The target is a DUF86 domain-containing protein from Methanocaldococcaceae.

Target sequence: MLWYDTETKELFQTLQVCVDVAMDVVAMLVKDVGLNVEDDYTNIEKLLNHNIITKEEATLLKQYNGLRNAIVHKYDKLNLEVVKEGLKRIDELYEIIIKLIEFYEKVEQ

Starting minibinder sequence: SPFVPENARLLRRVEFDMGDSRLIIEIYEDENGNRYYSIERTDPDDDRTQVLQLLSLPSGRIIGRVDGEEFVLDLAQ

The predicted pose of the binder on its target:
Amino acid sequence: MLWYDTETKELFQTLQVCVDVAMDVVAMLVKDVGLNVEDDYTNIEKLLNHNIITKEEATLLKQYNGLRNAIVHKYDKLNLEVVKEGLKRIDELYEIIIKLIEFYEKVEQ
Amino acid sequence: SPFVPENARLLRRVEFDMGDSRLIIEIYEDENGNRYYSIERTDPDDDRTQVLQLLSLPSGRIIGRVDGEEFVLDLAQ
């Protein structure tokens, strides 16, 4: 069953946009440092294993990727409280995106 | 009506070309030290632009606007 609340739609869309942007930046950085681009989870692991992101950052990215995938599939297990809990750290996710872009700009040289 | 106040100061702007899409990411700070985050994502294939804007307040409240629709998430409660 789909959500009917306008605020719920905006919360899901916010999460989806931020995570999609993050995964795109992760994939582009994997490619830029000469690694094969794979699925989002694997790409995050590649950045962690190359010390480009911290373990804490990798954990947050993986958690958000999992939550976004749950939203996209719209399964019965999706729970608004889980989404709200996930959004508590959305500003941290945004900062990771910027950190990765700034790292990309340096690697580009 | 702009989400980011006209008197807010631009702290960071990044443009990132991913080939299939383009990102513009900005951070602003207002006179009170509140930070605004803006992501604009353009998909060249369907000529659509998504805009997400966030205000993160010290209280833990997040105010957002996605494609012109505002929402509030109060994490302190």

All structures here are computed, and every verdict on binding is a prediction from a modeled interface score, not a measurement.

What happens when the binder's fourth strand takes the mutation leucine 52 to histidine? The mutant scores above the starting design. Leu52 lay against the target's Thr14 and Val17. Histidine keeps that packing, reaches Gln13 and forms a hydrogen bond to Thr14, so a ring with polar atoms seems to suit this partly polar patch. The mutant becomes the template, the best design so far, on which further mutations are made.

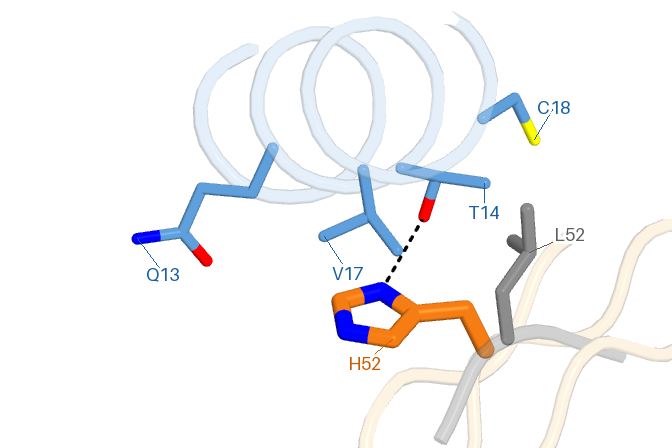
Leucine 52 to histidine, with the old side chain in gray, the new one in orange, and the target's Gln13, Thr14, Val17 and Cys18 in blue. Dashes in these pictures mark polar contacts in a single prediction; the text counts only contacts that most of the models share.

How does phenylalanine 71 to arginine fare, in the sixth strand? It scores level with the template and is not kept. Like the ring it replaces, arginine packs against the target's Glu7, Glu10 and Leu11. It adds a salt bridge to Glu10 and hydrogen bonds to the backbone of Thr6 and Glu7. These bonds may only repay the cost of pulling a charged group away from water.

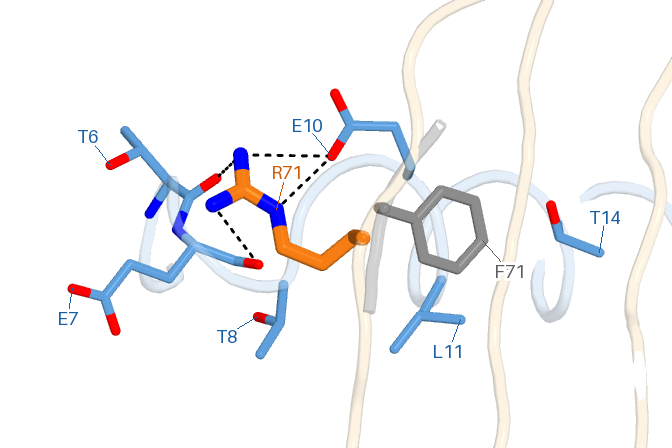
Phenylalanine 71 to arginine, beside the target's Thr6, Glu7, Glu10 and Leu11.

What about leucine 75 to phenylalanine with glutamine 77 to alanine, in the binder's tail? The pair scores about the same as the template, which stays. Phe75 touches the target's Lys84, Leu87 and Lys88 just as leucine did, so the larger side chain finds no new partner. Neither residue at position 77 makes lasting contact with the target.

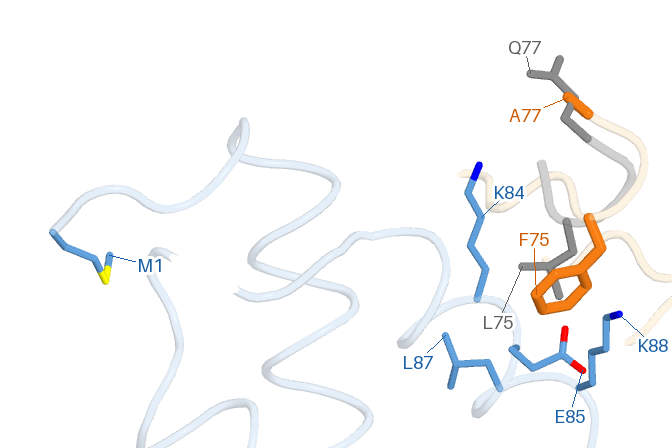
Leucine 75 to phenylalanine and glutamine 77 to alanine, with the target's Lys84, Leu87 and Lys88.

Where do phenylalanine 16 to methionine, in the first strand, and isoleucine 39 to leucine, in the third, take the design? This mutant scores above the template and replaces it. Met16 retains the ring's contacts with the target's Met28, Ile101 and Tyr104 and adds Val25. Leu39 stays against the target's Tyr94 while trading Cys18 for Val21. Both mutations reshape a hydrophobic side chain and plausibly improve the fit, but neither can be credited alone. The binder's Ile25 also gains the target's Ile97, while His52 stops packing against Thr14.

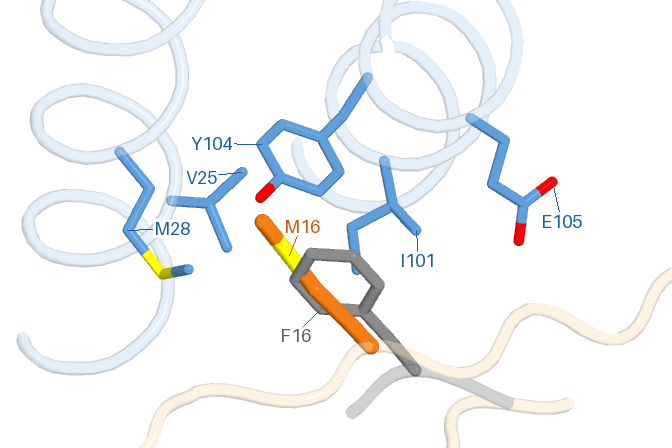
Phenylalanine 16 to methionine, among the target's Val25, Met28, Ile101 and Tyr104.

Does glutamate 69 to glutamine, in the sixth strand, make a difference? The score is essentially unchanged, and so is the template. Removing a negative charge near the target's Glu10 could relieve repulsion, but both side chains only graze that residue, so there is probably little to relieve.

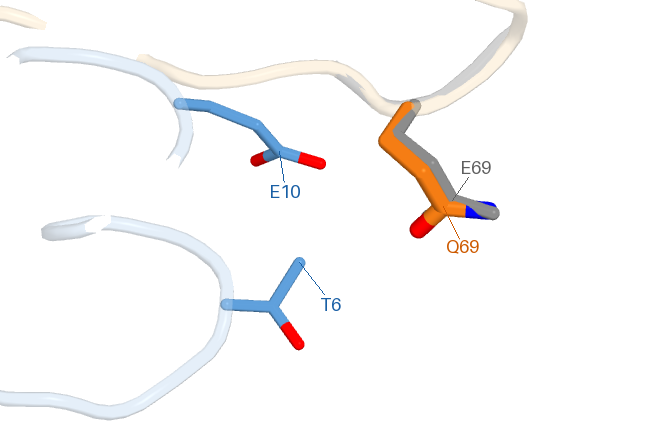
Glutamate 69 to glutamine, near the target's Thr6 and Glu10.

What comes of serine 56 to phenylalanine, in the fourth strand? The mutant scores above the template and is carried forward. Serine had no stable contact with the target, whereas the ring lies against Ile90 and Asp91. Covering this surface with a large nonpolar group is the likely benefit, even though the binder's Leu54 gives up its own contact with Ile90.

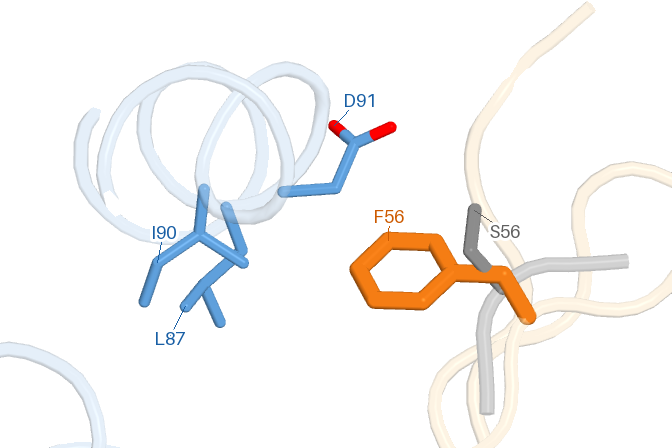
Serine 56 to phenylalanine, facing the target's Leu87, Ile90 and Asp91.

How does the first strand respond to arginine 12 to methionine with valine 14 to phenylalanine? The mutant scores far below the template and is discarded. Arg12 formed salt bridges with the target's Glu95 and Glu102, while Val14 sat against Ile98, Ile101 and Glu102. Now the whole binder shifts. Met12 rests on Ile98 and Ile101, and Phe14 meets Met28, Ile101, Tyr104 and Glu105. The binder's Met16 loses Ile101 and Tyr104, and its Ile25 loses Tyr94. The lost charge, the added bulk or both could be responsible.

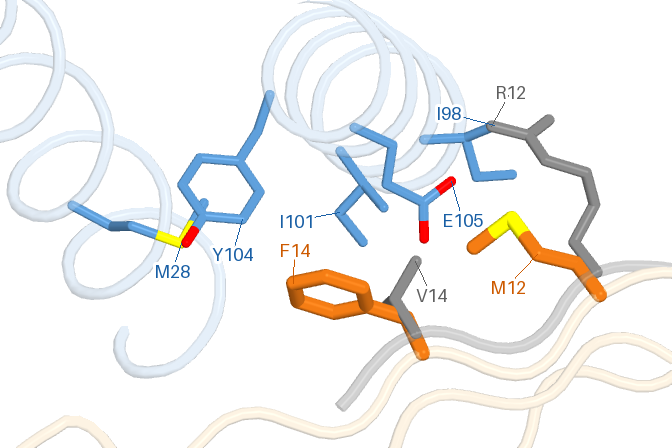
Valine 14 to phenylalanine and arginine 12 to methionine, with the old binder laid onto the new pose beside the target's Met28, Ile98, Ile101 and Tyr104.

And valine 14 to threonine, on its own? This scores below the template, so valine stays. Threonine has nearly the same shape but swaps a methyl group for a hydroxyl. It still touches the target's Ile98 and Ile101 but no longer Glu102, and the binder's Arg12 loses its salt bridge to Glu95. A hydroxyl is probably a poor partner for hydrophobic isoleucines.

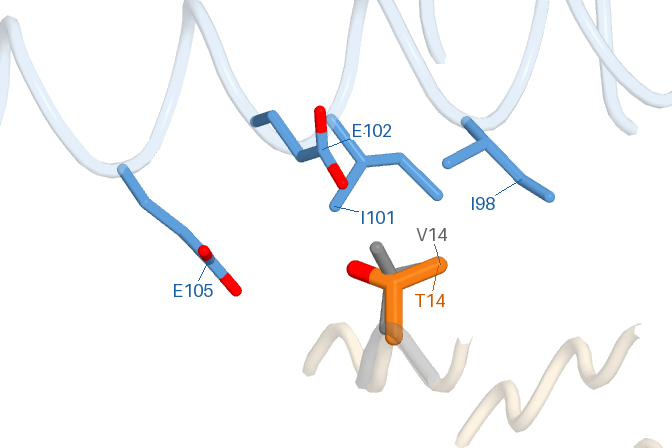
Valine 14 to threonine, next to the target's Ile98, Ile101 and Glu102.

What is the effect of glutamate 15 to arginine, in the first strand, together with leucine 73 to histidine, in the sixth? The pair scores below the template and is dropped. Position 15 only skims the target's Ile101 and Glu105 with either charge. Leu73 packed against the target's Leu11, Lys84 and Leu87; histidine lets go of Leu87 and forms a hydrogen bond to Glu7. A polar ring between leucines is the more obvious suspect, although neither mutation is tried separately.

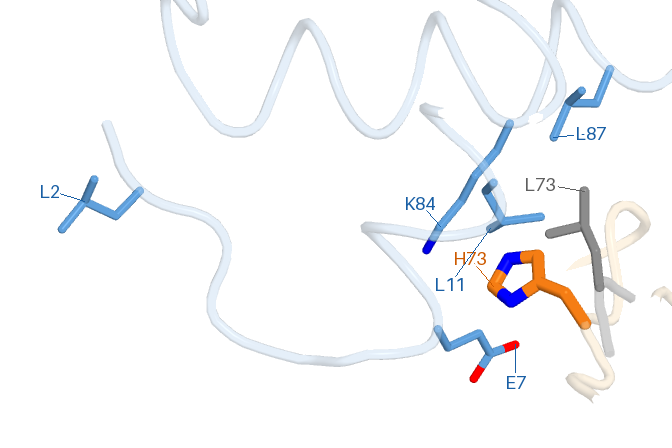
Leucine 73 to histidine, with the target's Glu7, Leu11, Lys84 and Leu87.

How does tyrosine 37 to arginine turn out, in the third strand? It scores below the template, which keeps its tyrosine. Both side chains pack against the target's Asp91 and Tyr94, but arginine replaces a hydrogen bond to Glu95 with a salt bridge to Asp91. Nearby, the binder's Leu54 loses contact with Tyr94 and its Phe56 with Asp91. The flat aromatic ring may support this cluster in a way that a flexible, charged chain cannot.

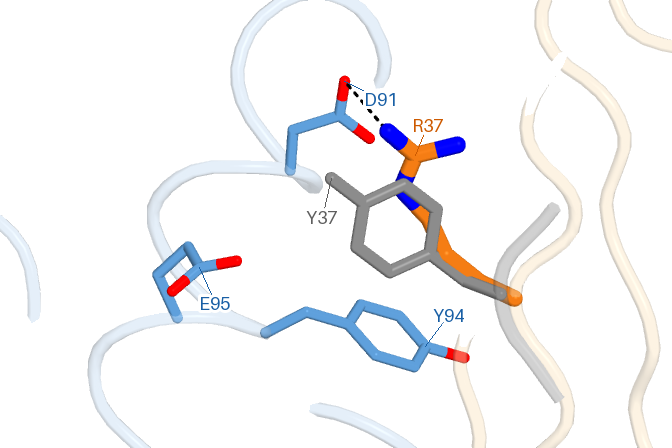
Tyrosine 37 to arginine, against the target's Asp91, Tyr94 and Glu95.

What does valine 14 to asparagine do in the first strand? The mutant scores below the template and is set aside. Asparagine holds on to the target's Ile101 but loses Ile98 and Glu102. As with threonine, a modest-sized polar side chain falls short, which suggests that this site needs nonpolar character.

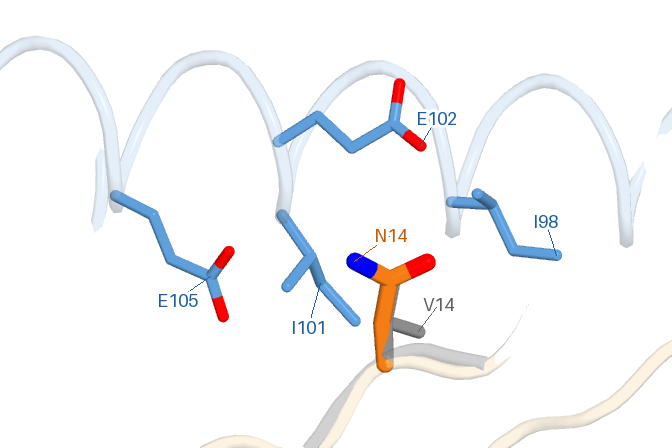
Valine 14 to asparagine, near the target's Ile98, Ile101 and Glu102.

What follows from phenylalanine 56 to histidine with phenylalanine 71 to tyrosine? Together they score below the template, and neither is kept. His56 leaves the target's Ile90 and Asp91 and merely brushes Lys88. Tyr71 remains against the target's Glu7 and Glu10 but loses Leu11 and Thr14. Each ring becomes more polar and gives up a hydrophobic partner, so either could account for the decline.

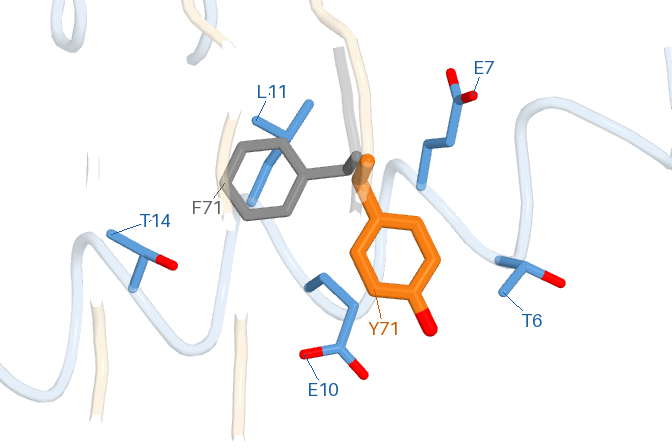
Phenylalanine 71 to tyrosine, beside the target's Glu7, Glu10, Leu11 and Thr14.

Do leucine 23 to isoleucine, in the second strand, and alanine 76 to valine, in the tail, move the score? They leave it about even with the template, which stands. Ile23 meets the target's Val21 as leucine did, so either branched shape appears to serve. Position 76 has no consistent contact with the target before or after.

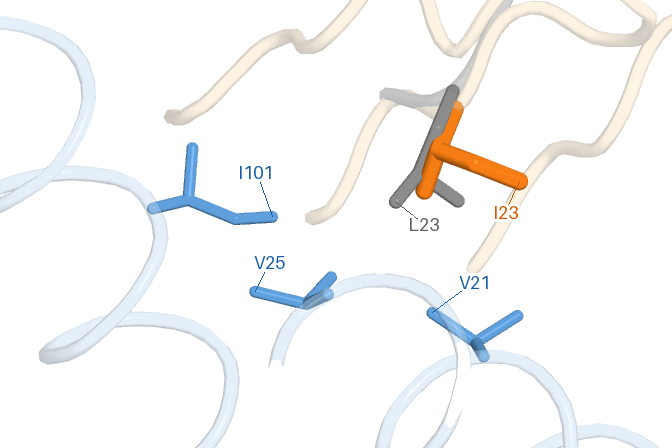
Leucine 23 to isoleucine, with the target's Val21, Val25 and Ile101.

How does phenylalanine 56 to methionine compare? The mutant scores on a par with the template, and phenylalanine remains. Methionine covers the same target residues, Ile90 and Asp91. Set beside serine and histidine, this suggests that the position needs nonpolar reach more than an aromatic ring. The binder's Tyr37 loses its hydrogen bond to Glu95 here, so that bond does not appear essential.

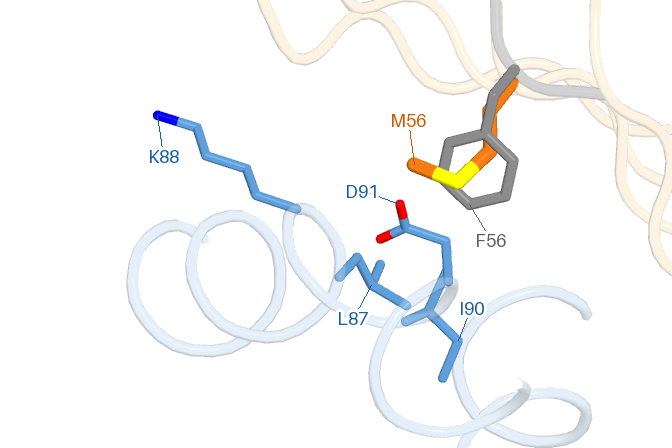
Phenylalanine 56 to methionine, facing the target's Leu87, Ile90 and Asp91.

What happens with leucine 39 to tyrosine, in the third strand? It scores far below the template and is rejected. Leucine sat against the target's Val21 and Tyr94, whereas tyrosine lies against Val17 and Val21 and loses Tyr94. A new salt bridge from the binder's Arg41 to the target's Asp24 does not make up the difference. The site accommodates isoleucine and leucine, but a long ring with a polar tip is probably too much for it.

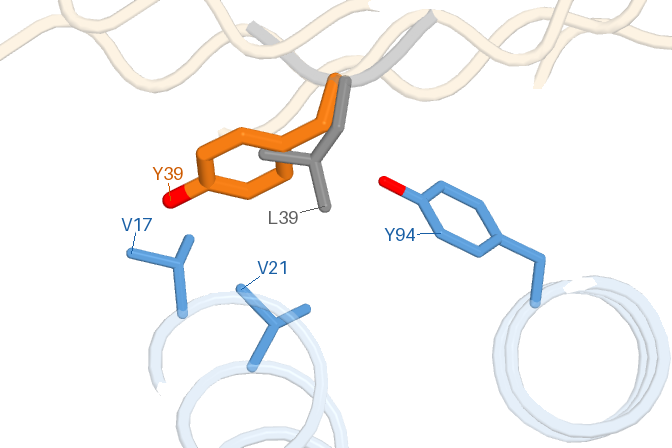
Leucine 39 to tyrosine, among the target's Val17, Val21 and Tyr94.

Where does the design land with serine 38 to arginine, in the third strand, and isoleucine 62 to leucine, in the fifth? The mutant scores above the template and takes its place. Ser38 only grazed the target's Tyr94, and arginine has no persistent target contact. Position 62 just brushes the target's Leu87 with either side chain. The binder's His52 picks up packing against Gln13, but the contacts do not really explain the gain or show which mutation brings it.

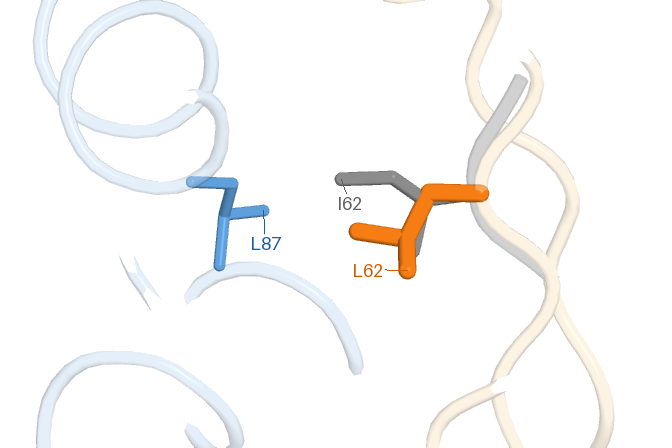
Isoleucine 62 to leucine, near the target's Leu87.

This mutant is the best overall. It scores far above the starting design, with a confidently predicted interface, and carries the mutations to Met16, Arg38, Leu39, His52, Phe56 and Leu62.

Final sequence: SPFVPENARLLRRVEMDMGDSRLIIEIYEDENGNRYYRLERTDPDDDRTQVHQLLFLPSGRLIGRVDGEEFVLDLAQ

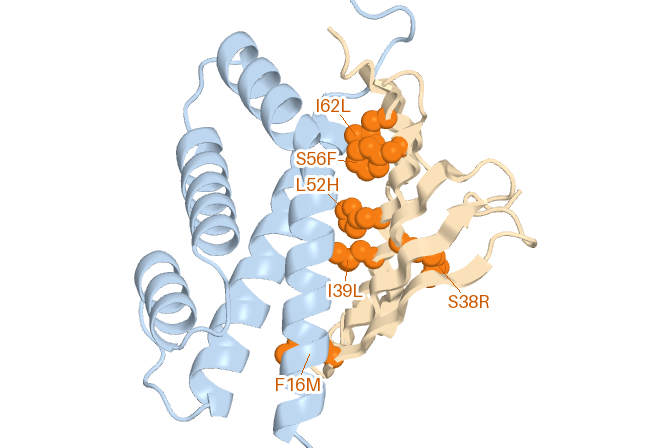
The whole final complex, with the target in pale blue, the binder in pale orange and the side chains that differ from the start as orange spheres.

For this target, the predictions favor a sheet that lays well-fitted hydrophobic side chains across the helices. The binder's Val14, Met16, Ile25 and Ile27 together cover the target's Val25, Met28, Ile97, Ile98, Ile101 and Tyr104, with position 14 best kept small and nonpolar. The target's Tyr94 is met by a compact aliphatic residue at binder position 39 and by tyrosine at 37, and its Val21 by leucine or isoleucine at 23. Position 56 needs a large nonpolar side chain, phenylalanine or methionine, to reach Ile90, while Phe71 and Leu73 cover the patch around the target's Leu11 and Leu87.

Polar groups belong where the target offers polar partners, as with the binder's His52 near Gln13 and its Arg12 between Glu95 and Glu102. The predictions argue against polar residues at binder position 14, arginine at 37 and tyrosine at 39. Less certainly, because these mutations come in pairs, they also disfavor bulk at 14, the loss of Arg12, histidine at 56 or 73, and tyrosine at 71. An added salt bridge is no guarantee of stronger predicted binding, particularly when packing is lost along with it.